# Mutating a helical minibinder against a CBS domain protein

The starting design is a 66-residue, three-helix minibinder that lies against a helix and the neighbouring loops of its target, a CBS domain-containing protein from Aliiroseovarius.

Target sequence: MSQPEVTRVRNAMQPDPRVVDGLSSTRKALEIMEETGVDALVIGKRDDADEYGLITIGMIGRDVISRNRNPNRVSIYEIMEKPTLTVSAAMQARYAIRLLTRLEATHALVTEMDLVVGYVTLRDLTLAEFRDQFPKE

Starting binder: MSKDRFASYEEALAEFIDVALDIQEGGPNDETDDRLDRHVERLARSGLKTTPRELYVEYRKWLREN

In silico complex, binder last:
Amino acid sequence: MSQPEVTRVRNAMQPDPRVVDGLSSTRKALEIMEETGVDALVIGKRDDADEYGLITIGMIGRDVISRNRNPNRVSIYEIMEKPTLTVSAAMQARYAIRLLTRLEATHALVTEMDLVVGYVTLRDLTLAEFRDQFPKE
Amino acid sequence: MSKDRFASYEEALAEFIDVALDIQEGGPNDETDDRLDRHVERLARSGLKTTPRELYVEYRKWLREN
């Protein structure tokens, strides 16, 4: 443990993300997040030409709750981020942190072989890199 | 110096796509990371009404078309 190991995105990600239908309500999204403890959900591709989407609890706070909109009446697709940033599970965390920062993103979907396998946050990447690079004595 | 700023949105987008393709094809490394940093800094100096995030969205659209 004397040398820093290369922390990769997979080491910091939330694996096995919940996939939802964009036609579902933001209320449903909030219920899933509360029940499971995750702060983001994936919207799946409709076909091979489509993109994955992302909805985060922060986006619902910003676009629904803060604007006094009813989450029963706002569908996920109305506020989701699509396209959204994707990063490889094998990517080094330091590069992912810089990429998220440059693109002003707090979240990214994690892919392996073109499949979404998780999501990662700037917070979790930062903490993983911190623990790796600056361990307690 | 006009070379320390992008002359247009189109120039900024074309350069962004070039860097993003290199990252996609070869993965990020110190060289492409430095190129992205320089692009972001140059974009900020250019006074254009766009952001790196918006250019990323356009890059994804470009990928679907090409």

The binder's second helix follows the target helix, with D30, D33 and D37 forming salt bridges to target R94, R98 and R102, respectively. Its third helix lays Y56 and V57 over target L85, L103 and P83, while R53 pairs with target E81, and R60 and R64 with target E51. Binder F16 in the first helix and P28 in the following loop add nonpolar contacts.

All structures and binding effects here come from computational prediction, and none from measurement. Each design is built on the baseline, the best design up to that point, and compared with it.

## Design 1: D30Q

With D30Q, at the start of the second helix, computed binding goes down. The aspartate forms a salt bridge with target R94 and hydrogen bonds with target Y95, whereas glutamine keeps only the bond made through its own backbone. The lost side-chain interactions are a likely cause, though binder R53 also lets go of the target E104 backbone. The starting design remains the baseline.

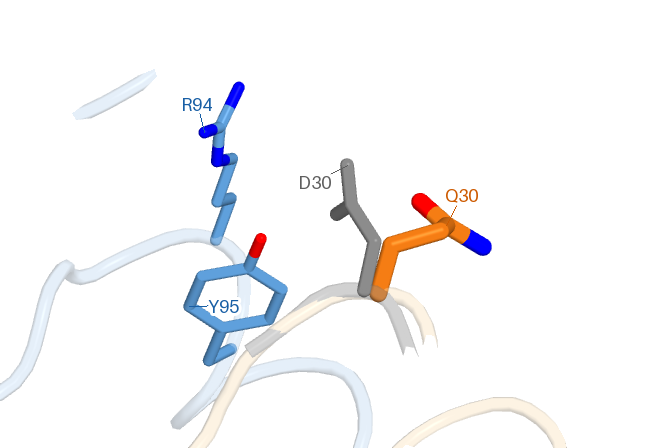
D30Q beside target R94 and Y95, with the old side chain in gray, the new one in orange and target residues in blue. These views use one predicted model apiece and draw its polar contacts as dashes; the discussion ignores those that don't recur across predictions.

## Design 2: R60Y

R60Y, in the third helix, is far inferior by the score. The arginine pairs with target E51 and rests on target P83. Tyrosine cannot be placed reliably in the prediction, so its contacts are unknown; a rigid ring may simply fit badly where a flexible chain sits.

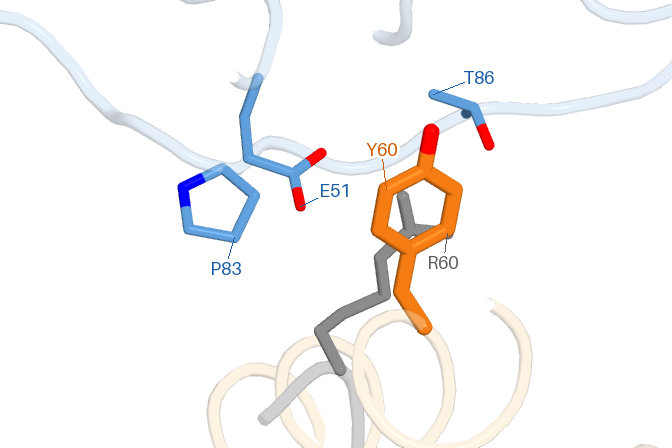
R60Y with target E51, P83 and T86.

## Design 3: D30P

Putting proline at the head of the second helix, D30P, lowers computed binding. The salt bridge to target R94 and the hydrogen bonds to target Y95 disappear, leaving the proline just grazing that tyrosine. Proline has neither a charge nor a backbone NH, which probably accounts for the loss. D30 stays.

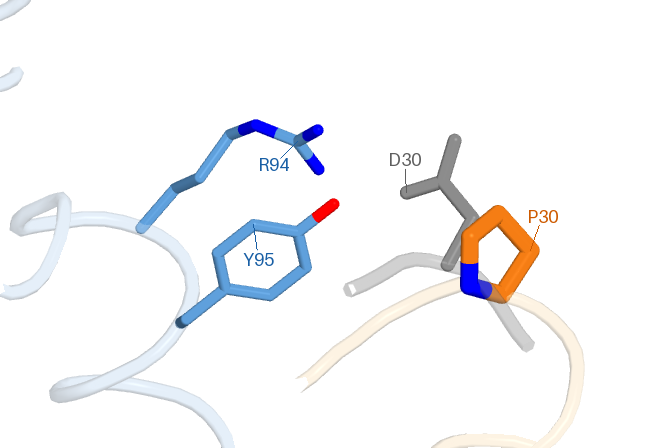
D30P near target R94 and Y95.

## Design 4: R53F

Computed binding goes up with R53F, in the third helix. The arginine has a salt bridge to target E81, a hydrogen bond to the target E104 backbone and packing against target L103 and A105. Phenylalanine merely lies against E81, so the contacts do not explain the gain. One possibility is that the arginine pays more to shed its water than it recovers. This design becomes the baseline.

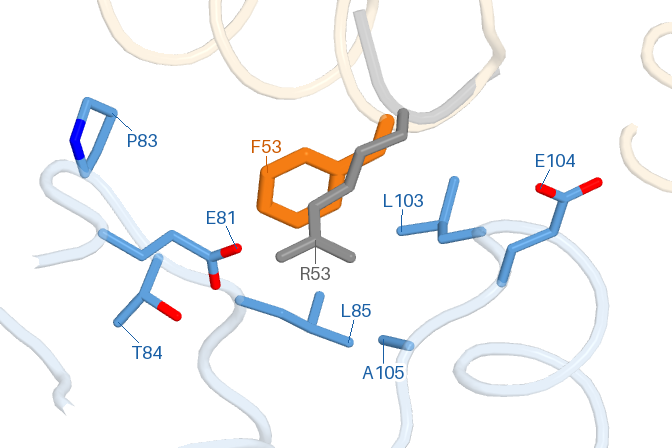
R53F among target residues including E81, L103, E104 and A105.

## Design 5: N29L and L36V

Combining N29L, in the loop before the second helix, with L36V, within that helix, sends computed binding sharply down. Leucine 29 sits more fully on target Y95 than the asparagine does, and valine 36 still reaches target R102. However, binder P28 comes away from target M91 and Y95, and binder D30 loses its backbone hydrogen bond to Y95. That suggests a disturbed loop, although neither mutation is tested alone. Both are dropped.

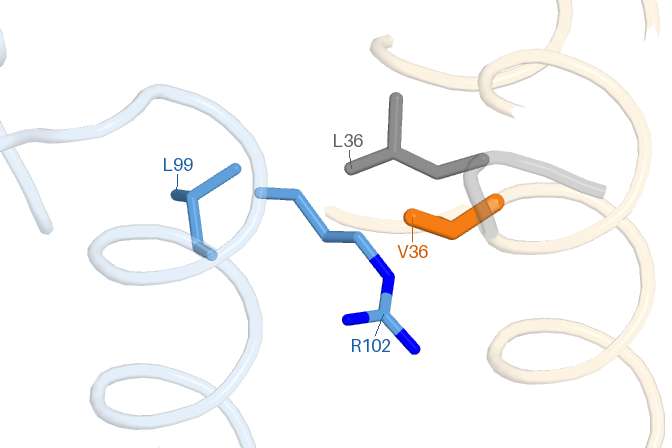
L36V with target L99 and R102.

## Design 6: D33M

D33M, in the second helix, is far superior by the score. Methionine gives up the salt bridge to target R98, but keeps the packing against target Y95 and R98 and extends it to L99. Meanwhile binder D34 and D37 both pair with R98, and binder V40 settles against target R102. The site seems to suit a flexible nonpolar chain, with neighbouring acids looking after the charge. The baseline now carries F53 and M33.

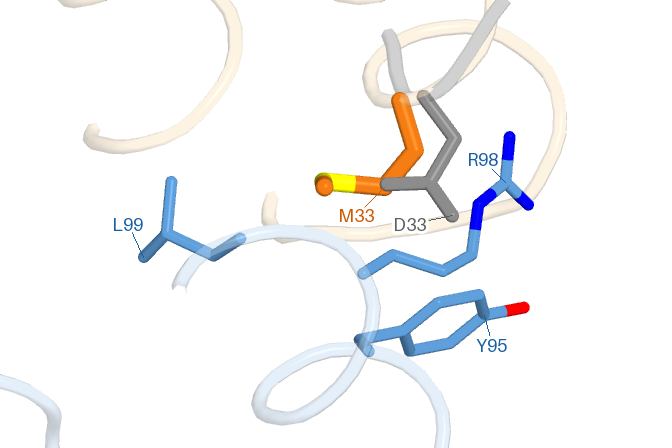
D33M against target Y95, R98 and L99.

## Design 7: V40A and F53R

Trimming the second helix with V40A while reverting the third with F53R brings computed binding down. Alanine still touches target R102. The arginine recovers its salt bridge to target E81 and bonds to the target backbone at L103 and E104, and binder R60 gains a hydrogen bond to target T86. A decline despite these polar contacts agrees with design 4, though V40A may contribute. Neither is kept.

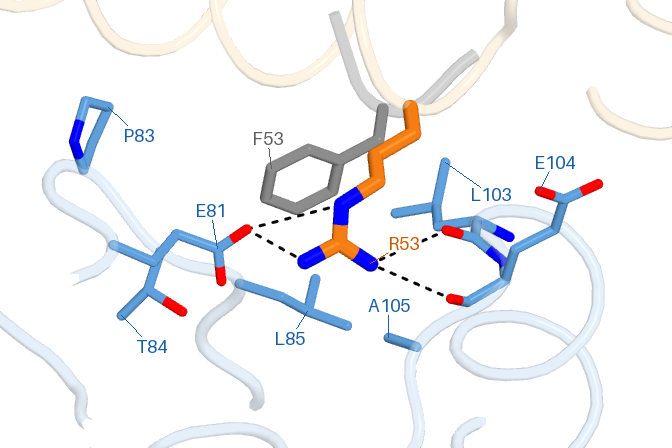
F53R with nearby target residues, including E81, L103 and E104.

## Design 8: Y56E

Y56E, in the third helix, drives computed binding far down. The tyrosine lies across target L85 and L103 and hydrogen bonds to the target T86 backbone. Glutamate reaches the same leucines but loses that bond, and a carboxylate is presumably costly in such greasy surroundings. New links from binder E41 to target R102 and binder R60 to target T86 do not compensate, so Y56 stays.

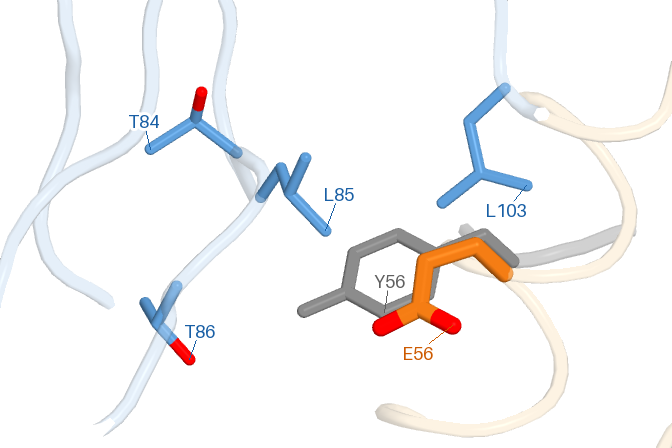
Y56E beside target T84, L85, T86 and L103.

## Design 9: R60P

The design carrying R60P is markedly inferior by the score. Proline makes no lasting contact in place of the arginine's with target E51 and P83. The effect also spreads: binder F16 leaves target L103, and binder R64 loses its packing against target E51 and its hydrogen bond to the target A49 backbone. Proline probably distorts the third helix, and the baseline is unchanged.

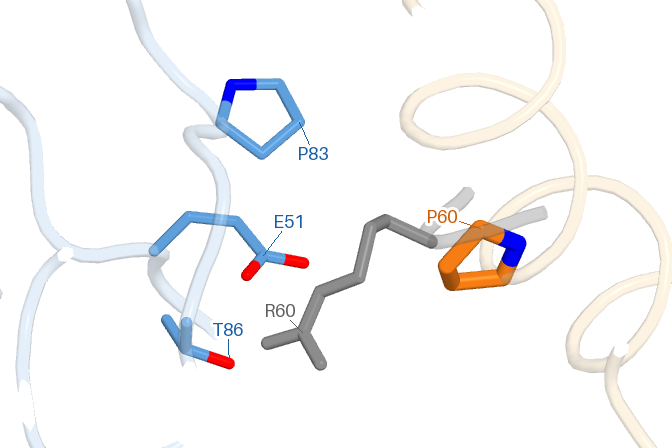
R60P near target E51, P83 and T86.

## Design 10: Q24F and P28A

Together, Q24F in the first helix and P28A in the following loop raise computed binding. The glutamine has no stable partner, whereas phenylalanine reaches target L99; alanine preserves the proline's contacts with target M91 and Y95. Binder L36 now also meets L99 and binder R60 lies against target E51, though binder R64 loses its bond to target A49. Better coverage of L99 is a plausible explanation, but the credit belongs to the pair. Both enter the baseline.

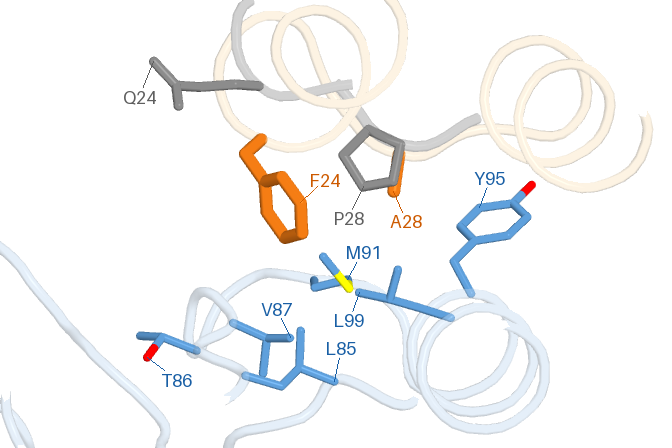
Q24F and P28A with target residues including M91, Y95 and L99.

## Design 11: F24M and M33D

Computed binding goes down when F24M is combined with the reversion M33D. Methionine 24 still covers target L99. Aspartate 33 regains its salt bridge to target R98 but no longer reaches L99, and binder D34 loses its own bridge to R98, amid other shifts. This fits the preference for methionine in design 6, although the share of F24M is unresolved. F24 and M33 remain.

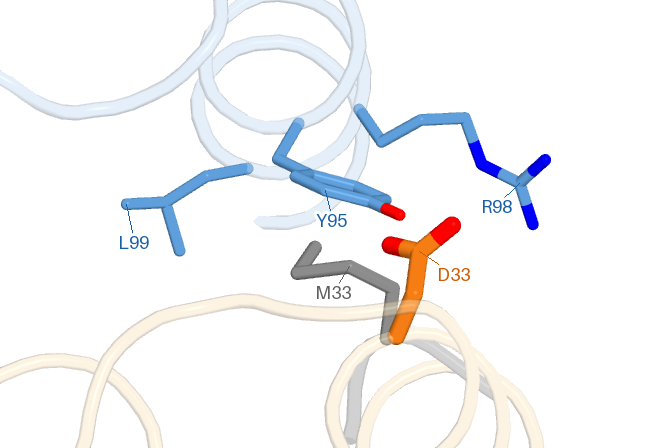
M33D beside target Y95, R98 and L99.

## Design 12: D30E

Lengthening the acid with D30E leaves computed binding about level. In this baseline, D30 packs and hydrogen bonds with target Y95 but no longer pairs with target R94. Glutamate keeps the packing and exchanges the hydrogen bonds for a salt bridge to target R98, apparently an even trade. The baseline keeps aspartate.

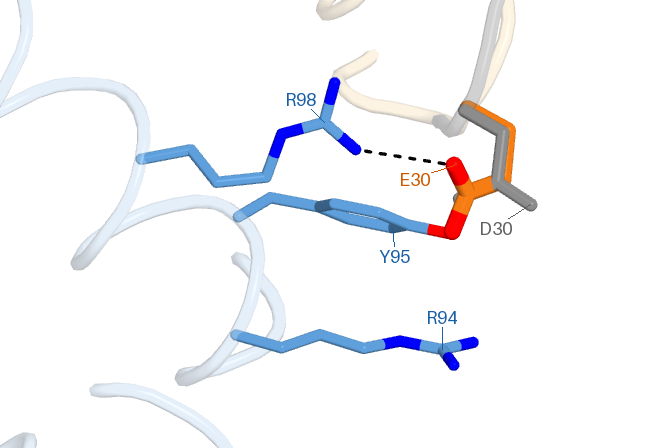
D30E with target R94, Y95 and R98.

## Design 13: N29M and L36D

The pair N29M and L36D is inferior by the score. Loop position 29 only brushes target Y95 with either side chain. At position 36, the leucine's packing against target L99 and R102 dwindles to a glancing contact, and binder F16 leaves target L103. The short, charged aspartate is the likelier culprit, though it is not isolated. New contacts from binder F24 to target L85 and binder D30 to target R94 do not rescue the pair.

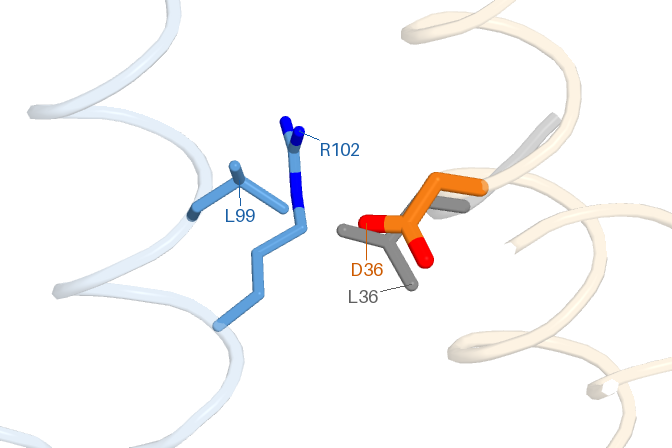
L36D next to target L99 and R102.

## Design 14: F16Y

F16Y, in the first helix, makes little difference to computed binding. Phenylalanine rests on target L103, while tyrosine hardly reaches it. This contact therefore seems minor, and its loss alone is unlikely to explain the declines in other designs. F16 is retained.

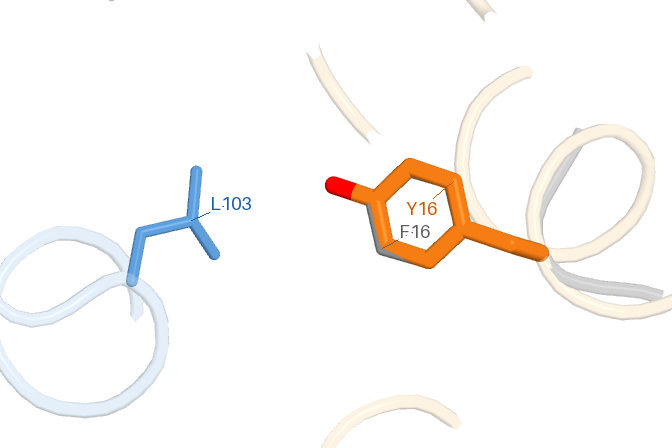
F16Y beside target L103.

## Design 15: L36S and V57F

With L36S in the second helix and V57F in the third, computed binding goes down. Serine loses the leucine's hold on target L99 and R102, while phenylalanine sits on target P83 as valine does. Elsewhere, binder I23 finds L99, binder D30 pairs with target R94, and binder F16 leaves target L103. Lost packing at position 36 is again a reasonable suspect, but the larger ring at 57 could also matter. Neither mutation is carried forward.

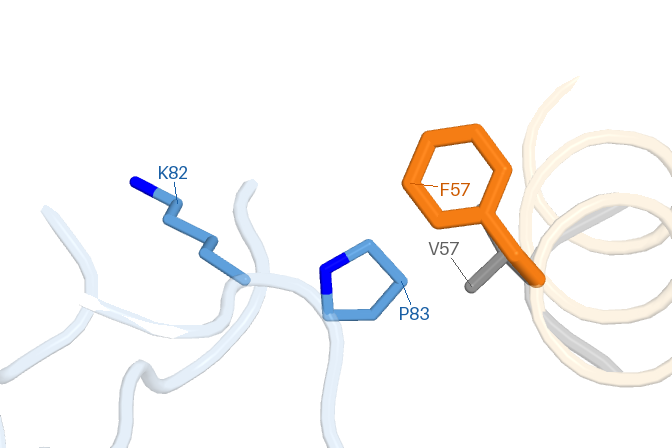
V57F with target K82 and P83.

## Design 16: R60Q

R60Q is roughly equal to the baseline by the score. Glutamine keeps the contact with target P83 and gives up those with target E51. The salt bridge thus looks dispensable, at least in this background, which suggests that tyrosine and proline suffer here from shape or backbone effects more than from lost charge. R60 stays.

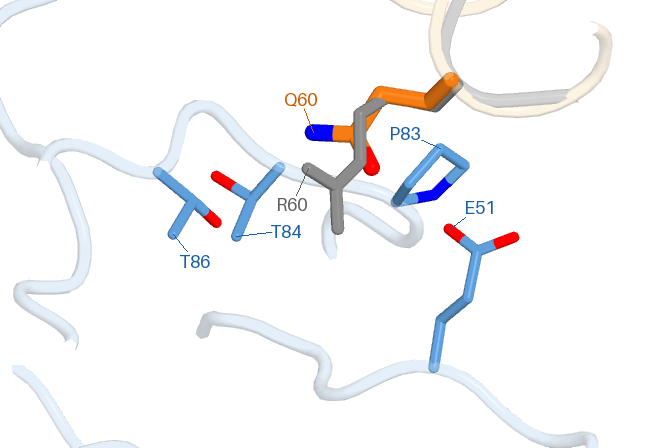
R60Q among target E51, P83, T84 and T86.

## Design 17: N29V

Computed binding holds about steady with the loop mutation N29V. Valine, like asparagine, only skims target Y95. Farther away, binder R64 swaps its salt bridge to target E51 for packing and a hydrogen bond with target A49, at no evident cost. The baseline stands.

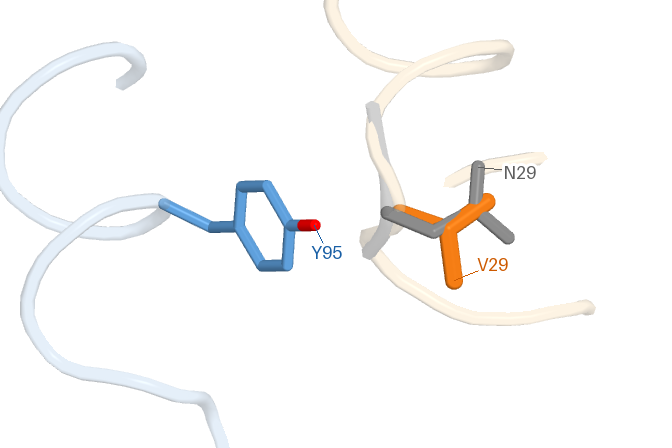
N29V near target Y95.

## Design 18: R42K and T50V

R42K in the second helix and T50V in the loop after it leave computed binding essentially unchanged. Neither position has a persistent contact with the target before or after, which fits the outcome. The pair is not adopted.

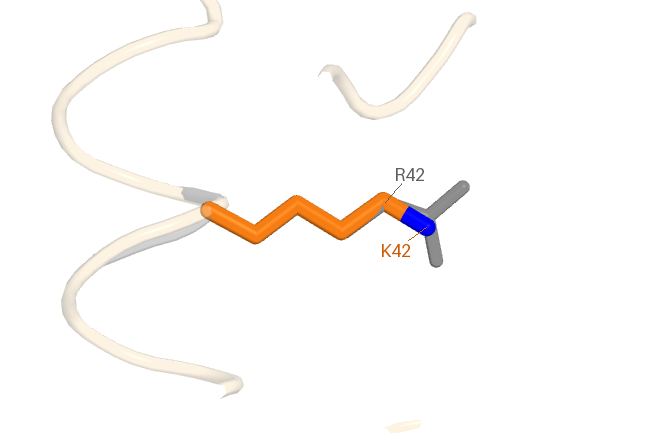
R42K, with no target residue close enough to be drawn.

## The resulting binder and what the target favors

The best design overall is design 10, which carries Q24F, P28A, D33M and R53F. It is far superior to the start by the score, and its interface is predicted with confidence.

Final binder: MSKDRFASYEEALAEFIDVALDIFEGGANDETMDRLDRHVERLARSGLKTTPFELYVEYRKWLREN

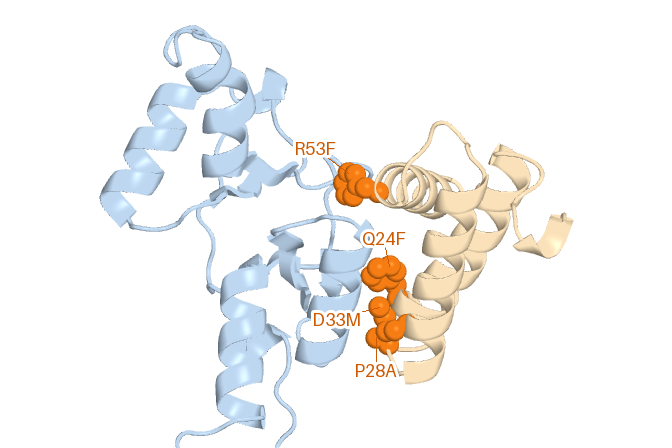
The whole final complex, with the target in pale blue, the binder in pale orange and the side chains changed by Q24F, P28A, D33M and R53F as orange spheres.

Along the target helix, the predictions favor nonpolar side chains bordered by acids. Binder M33, the clearest case, covers target Y95, R98 and L99, and binder F24 and L36 join it around L99. Every replacement of L36 accompanies a decline, though always alongside another mutation. Binder A28 suffices against target M91 and Y95, and binder V40 rests on target R102. At the border, binder D34 and D37 pair with the target's arginines, and position 30 favors an acid, either aspartate or glutamate.

On the binder's third helix, the predictions favor phenylalanine over arginine at 53, and tyrosine at 56, where it can both cover target L85 and L103 and bond to the T86 backbone. Binder V57 and a flexible polar residue at 60, arginine or glutamine, cover target P83, while the individual salt bridges to target E51 appear less important.

The changes to avoid, by these predictions, are proline at binder positions 30 or 60, glutamine at 30, tyrosine at 60, an acid at 33 or 56, and probably a shorter or polar side chain at 36. An added salt bridge is no guarantee of higher computed binding on this surface, particularly where it displaces nonpolar packing.